Minibinder design against an SCP2 domain-containing protein

The target was an SCP2 domain-containing protein from an Actinomycetes bacterium, possibly a single domain of a longer chain. Its site was a largely hydrophobic surface of helices and strands, bordered by loops and polar side chains.

Target sequence: MAHDFLSPEWLEAARQIRESLGDIGPAPVELVMNLIVTEVPFSSQEIQANLDTRVGTLVLEEGHAADPHLTVTITWATAKALLIDGQPQAAMSAFMAGKIRVEGDMSKLVALQNQKPDPRAEQVLSRLKQITS

Starting design, a 74-residue minibinder: PPSPFSARYIILFFLYFLRIIAFVNNGGSGEEVIEVLEEFEEELEESEPENEEDLRTFFTPMRSLVKYFLRANQ

All structures and binding effects described here came from computational prediction, and none was measured at the bench. Each variant was made from, and compared with, the baseline, meaning the best design up to that point. The first baseline was the starting design, which the model could not place on the target with confidence.

Variant 1. F58W, in binder helix 3, gave a predicted loss. Neither design had a reliable binding mode, so the effect of the larger ring could not be traced to any contact. The baseline was kept.

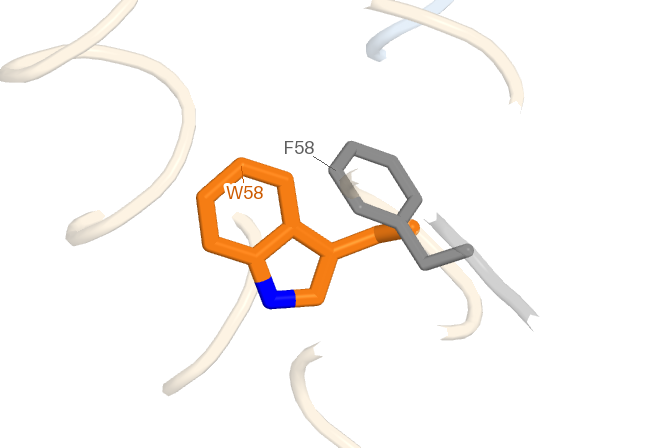
F58W, with the old binder overlaid on the new pose and no target residue near enough to draw; close-ups show old side chains in gray, new ones in orange and target residues in blue. Each close-up shows one of several predicted models, with close polar atoms joined by dashes; some don't hold up in repeat predictions, and the text doesn't count them.

Variant 2. The predicted effect of L18F, in helix 1, was negative. A rigid ring replaced a branched aliphatic side chain, but the complex remained too uncertain to show why that mattered. L18 stayed.

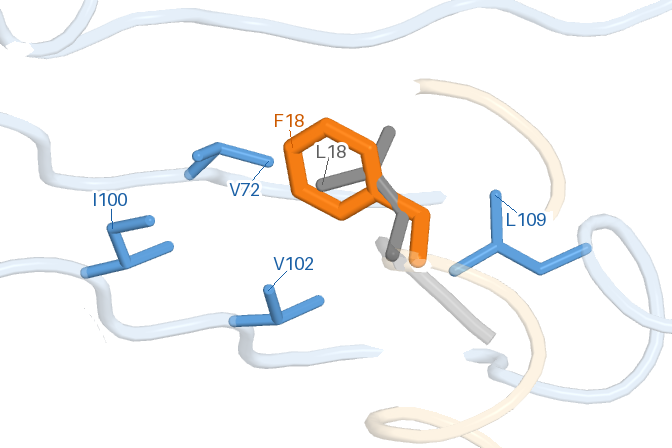
L18F with target V72, I100, V102 and L109.

Variant 3. P1K/F69Y left predicted binding about the same. The pair put lysine at the binder's N-terminus and added a hydroxyl to a ring in helix 3. Placement was still unresolved, and neither mutation was adopted.

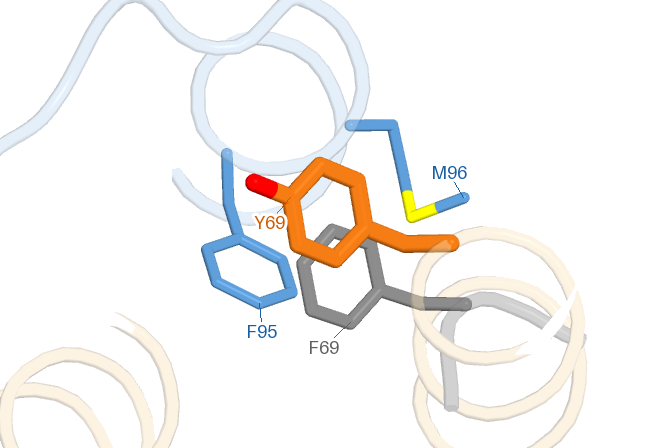
F69Y with target F95 and M96.

Variant 4. Y16F/R19Q was a poorer predicted binder. It removed a hydroxyl and a positive charge from helix 1. With no trustworthy interface before or after, the cause was unclear, and the starting design remained the baseline.

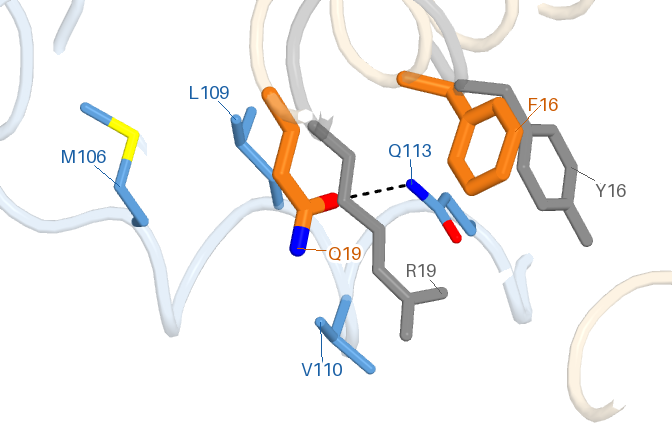
Y16F/R19Q with target M106, L109, V110 and Q113.

Variant 5. F14L/L15I produced a predicted gain and became the baseline. The binder now took a defined position, with helix 1 lying against the target. Binder L14 packed on target L58, L82 and L83, while I15 met L112 and Q113. Branched aliphatic side chains plausibly fitted this leucine-rich surface well, although the two mutations were never tested separately.

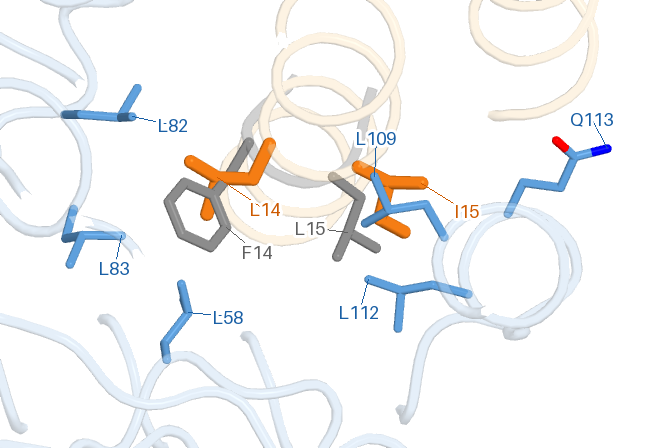
F14L/L15I with target L58, L82, L83, L109, L112 and Q113.

Variant 6. L18A caused a large predicted loss and was dropped. Binder L18 had rested against target M33 and L109, and with alanine there the model no longer settled on a placement. A methyl group probably left this hydrophobic space underfilled. Phenylalanine had also fared worse, on the starting sequence, suggesting that leucine was close to the preferred size and shape.

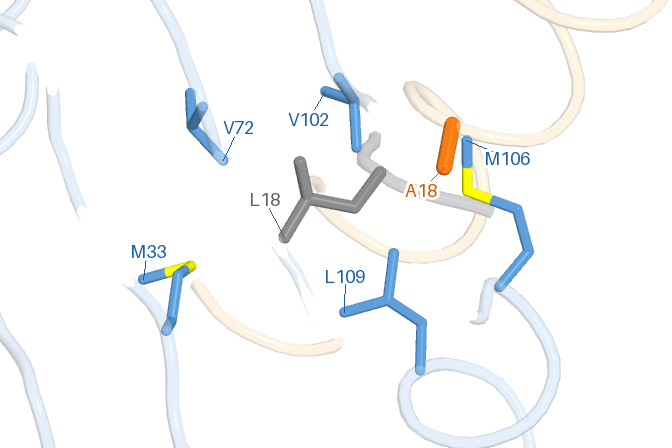
L18A with target M33, V72, V102, M106 and L109.

Variant 7. For V24A/T57Y the predicted effect was positive, and both mutations were carried forward. In helix 1, A24 touched target F95 as valine had. In helix 3, Y57 kept threonine's contact with target P88 and added a hydrogen bond to the backbone of G86. Tyrosine can lay its ring against proline while its hydroxyl reaches a loop backbone. That offered a possible explanation, but the share due to each mutation was unknown.

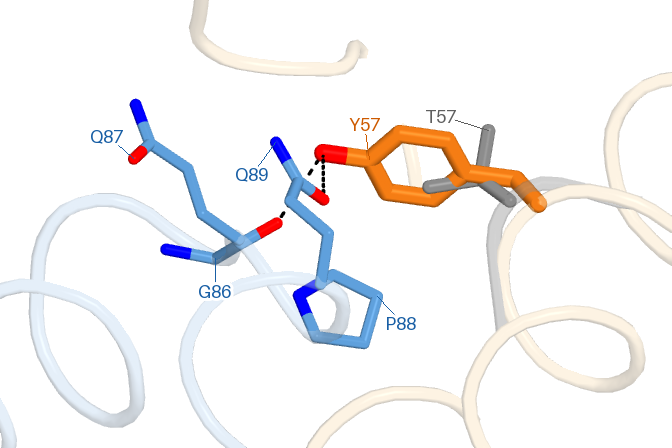
V24A/T57Y, showing position 57 with target G86, Q87, P88 and Q89.

Variant 8. L12R, in helix 1, made a better predicted binder and entered the baseline. Leucine had made no consistent contact with the target, whereas arginine lay along target Q113 and hydrogen-bonded to its backbone. A long side chain with a donor at its tip appeared to suit this polar edge of the site.

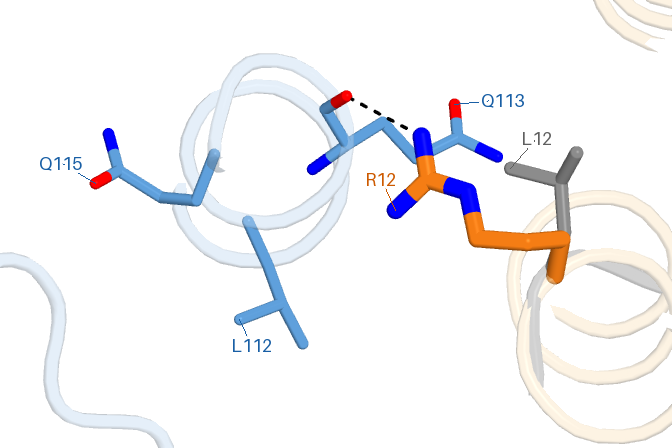
L12R with target L112, Q113 and Q115.

Variant 9. With I21Y/F58E, the predicted loss was large. Binder I21 had packed against target F95, I100, R101 and V102, and binder F58 against P88. One mutation added bulk and the other replaced a nonpolar ring with a charge, so either could have disrupted packing. The variant had no dependable placement and was discarded.

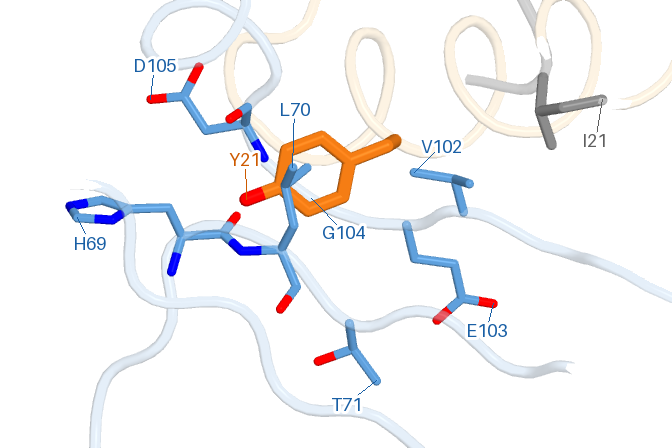
I21Y, overlaid on the earlier design's pose, with target H69, L70, T71, V102, E103, G104 and D105.

Variant 10. I21Y alone had a strongly negative predicted effect, so the baseline stood. Tyrosine still touched target F95 and V102 and reached M106, but lost I100 and R101. Binder I11, Y16 and F17 lost contact with target A121, Q113 and L82, respectively, while binder A7 gained A121 and L65 gained M92. The ring seemed to fit the isoleucine's space badly enough to disturb packing along helix 1. It could also have accounted for the previous result, leaving the effect of F58E unknown.

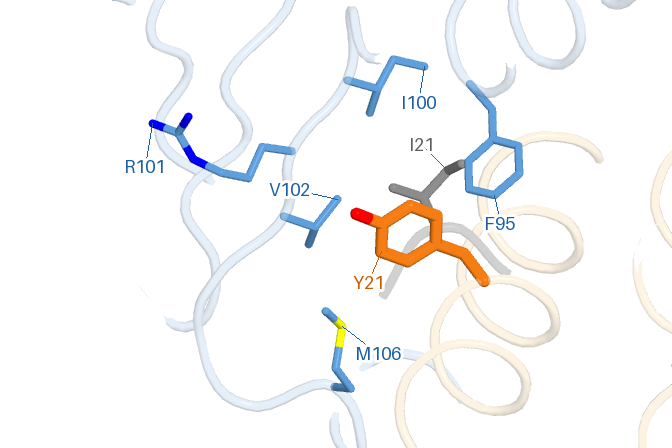
I21Y with target F95, I100, R101, V102 and M106.

Variant 11. I21M/A22P was a far poorer predicted binder and was not kept. Binder A22 had sat against target V102 and M106, next to the patch covered by I21, and the variant could not be placed reliably. Proline lacks the amide hydrogen that a helix needs and may have distorted helix 1. Methionine was not tested alone.

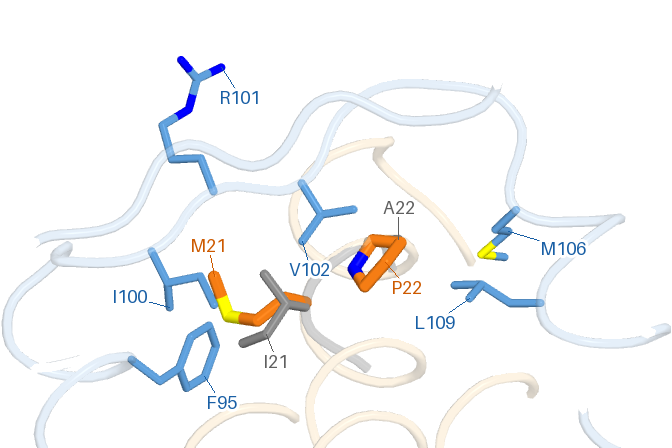
I21M/A22P, overlaid on the earlier design's pose, with target F95, I100, R101, V102, M106 and L109.

Variant 12. P4V, in the binder's N-terminal loop, led to a large predicted loss and left the binding mode uncertain. P4 had no persistent target contact, so the interface did not explain this. Proline may have restrained the chain leading into helix 1, and it was retained.

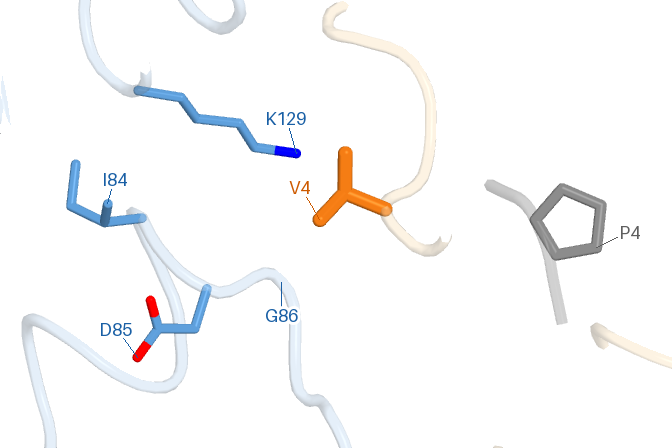
P4V, overlaid on the earlier design's pose, with target I84, D85, G86 and K129.

Variant 13. F23L brought a predicted gain and became the new baseline. Leucine in helix 1 packed on target M106, as phenylalanine had, and binder L65 in helix 3 picked up a contact with target M92. The smaller side chain may have let the helices settle more closely on the target, though the local contacts did not show how.

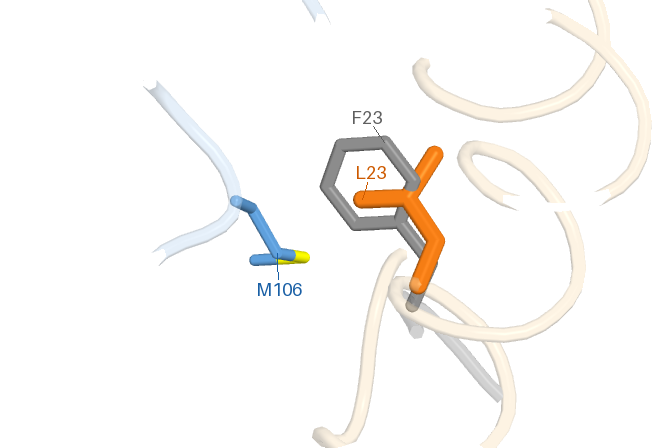
F23L with target M106.

Variant 14. The predicted effect of I21A was negative, and isoleucine was kept. Alanine still touched target F95 and V102 but fell short of I100 and R101. Binder F17 traded target L82 for F95, while binder L14 lost L83 and Y68 lost M92. Together with the tyrosine result, this suggested a space that alanine underfilled and a ring overcrowded, with crowding apparently the more costly.

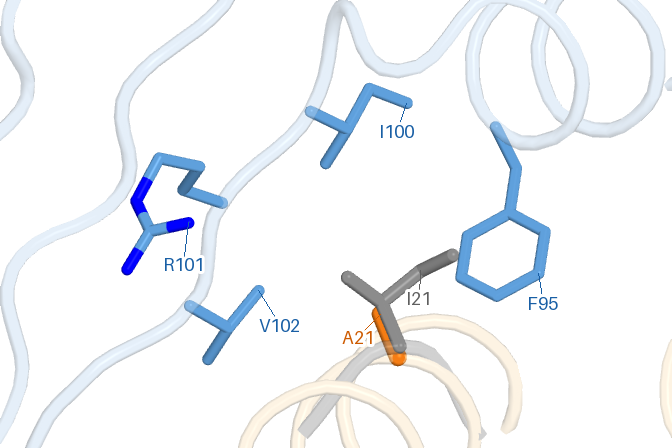
I21A with target F95, I100, R101 and V102.

Variant 15. I11Y/I20M, both in helix 1, gave a predicted loss and was set aside. Binder I11 had packed on target A121, E122 and L125, whereas tyrosine kept only A121. Binder N25 also lost its packing against target R101. Position 20 made no lasting target contact with either side chain. A poor fit of the ring against the target helix was plausible, but an indirect effect of I20M could not be excluded.

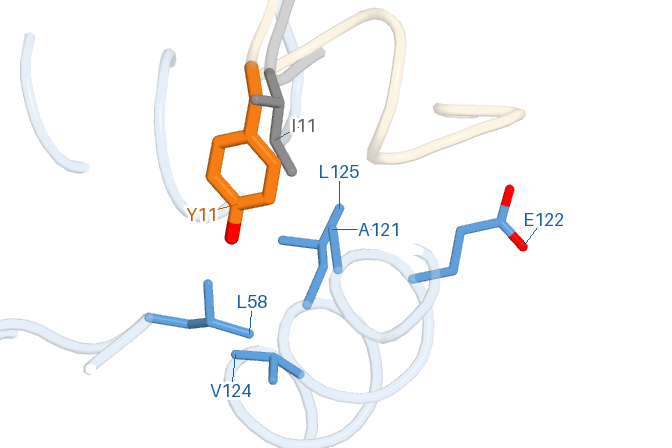
I11Y/I20M, showing position 11 with target L58, A121, E122, V124 and L125.

Variant 16. R12Q/N25R was a poorer predicted binder, leaving the baseline unchanged. Q12 hydrogen-bonded to the backbone of target Q115 instead of Q113. At the other end of helix 1, N25 had packed on target R101 and hydrogen-bonded to the V102 backbone, but R25 only grazed V102, perhaps repelled by R101. The binder shifted, making new contacts with target L31, P117 and A121 while its I10 and I11 lost packing on the helix spanning target A121 to L125. Either mutation could have driven the move.

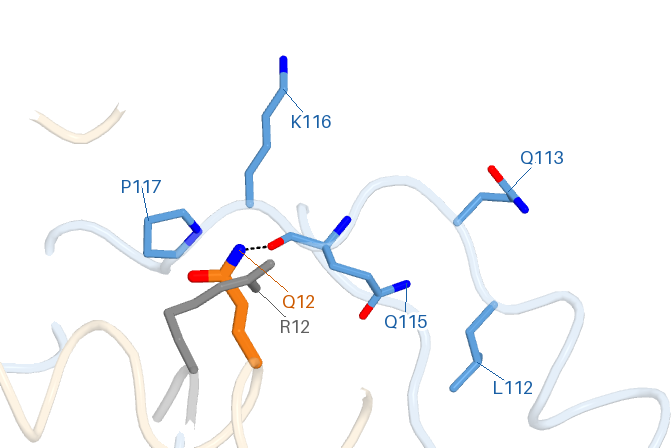
R12Q/N25R, showing position 12 with target L112, Q113, Q115, K116 and P117.

Variant 17. I21F/N25F resulted in a large predicted loss and was rejected. Both rings packed against target F95, I100 and V102, and F25 also touched R101, but the hydrogen bond to the V102 backbone was gone. Binder I11, R12 and F13 lost packing on target E122, Q113 and A91, respectively. The rings probably crowded the same patch, consistent with I21Y, though their effects were not separated.

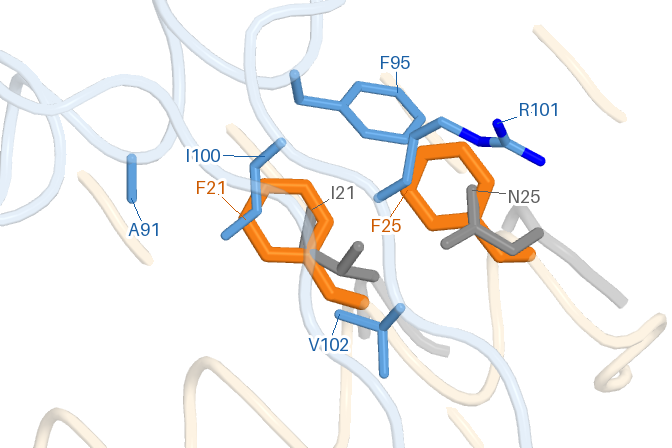
I21F/N25F with target A91, F95, I100, R101 and V102.

Variant 18. For F58W/L65P, both in helix 3, the predicted effect was strongly negative, and neither was adopted. W58 kept target P88 and added G86, while P65 kept M92 and F95 and added M96. Binder F13 and F17 also gained contacts, but I10 lost target G86 and I11 lost A121 and E122. Proline may have bent helix 3 and altered how helix 1 sat. Tryptophan could have contributed too, having fared worse in variant 1.

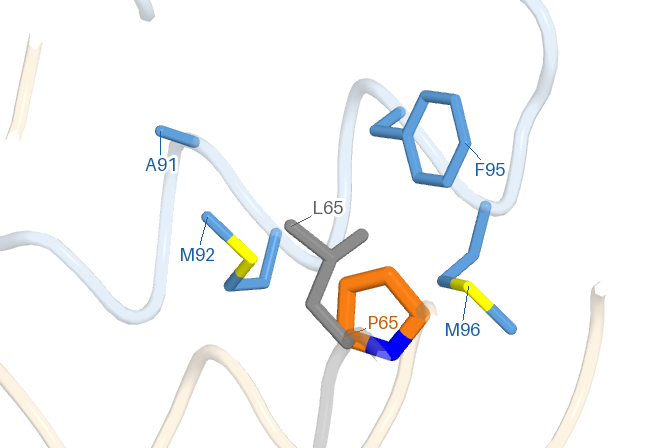
F58W/L65P, showing position 65 with target A91, M92, F95 and M96.

The best design was variant 13, which carried L12R/F14L/L15I/F23L/V24A/T57Y. It was a far better predicted binder than the starting design and had a confidently modelled interface.

Final sequence: PPSPFSARYIIRFLIYFLRIIALANNGGSGEEVIEVLEEFEEELEESEPENEEDLRYFFTPMRSLVKYFLRANQ

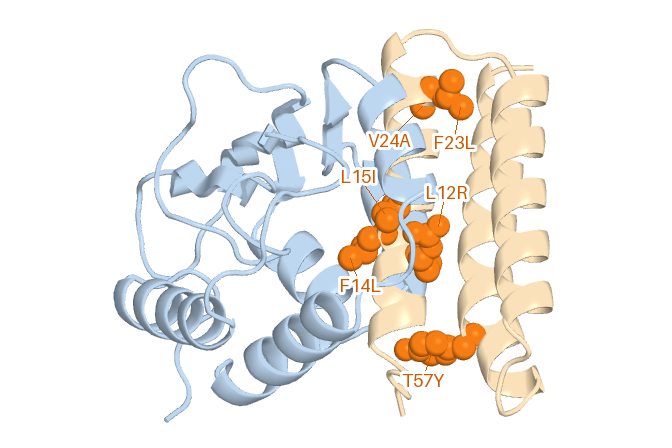
The final complex, with the target in pale blue, the binder in pale orange and side chains that differ from the start as orange spheres.

The predictions favored a helix 1 with medium-sized aliphatic side chains along the target's hydrophobic surface. In the final model, binder I11 met target A121, E122 and L125, L14 met L82 and L83, and I15 met L112 and Q113. Binder L18 lay on V72 and L109, I21 on F95 and the I100 to V102 strand, and L23 on M106. The clearest evidence was for leucine at 18 and 23 and isoleucine at 21, where single mutations were compared.

At the edges, the predictions favored polar groups able to reach the target backbone: binder R12 to Q113, N25 to V102 and Y57 to G86. Only R12 was tested alone. Binder Y16, R19 and E39 also hydrogen-bonded to target Q113, and R8 formed a salt bridge with E122. Helix 3 supplied further nonpolar packing, with F58 on target P88 and L65 and Y68 on M92 and F95.

The predictions argued against alanine or an aromatic ring at binder positions 18 and 21, and against replacing P4 with valine. Less certainly, because these came in paired mutations, they disfavored proline within the contacting helices, tyrosine at 11 and bulky replacements for N25. Extra contacts at a mutated position did not ensure a predicted gain when packing elsewhere along helix 1 was lost.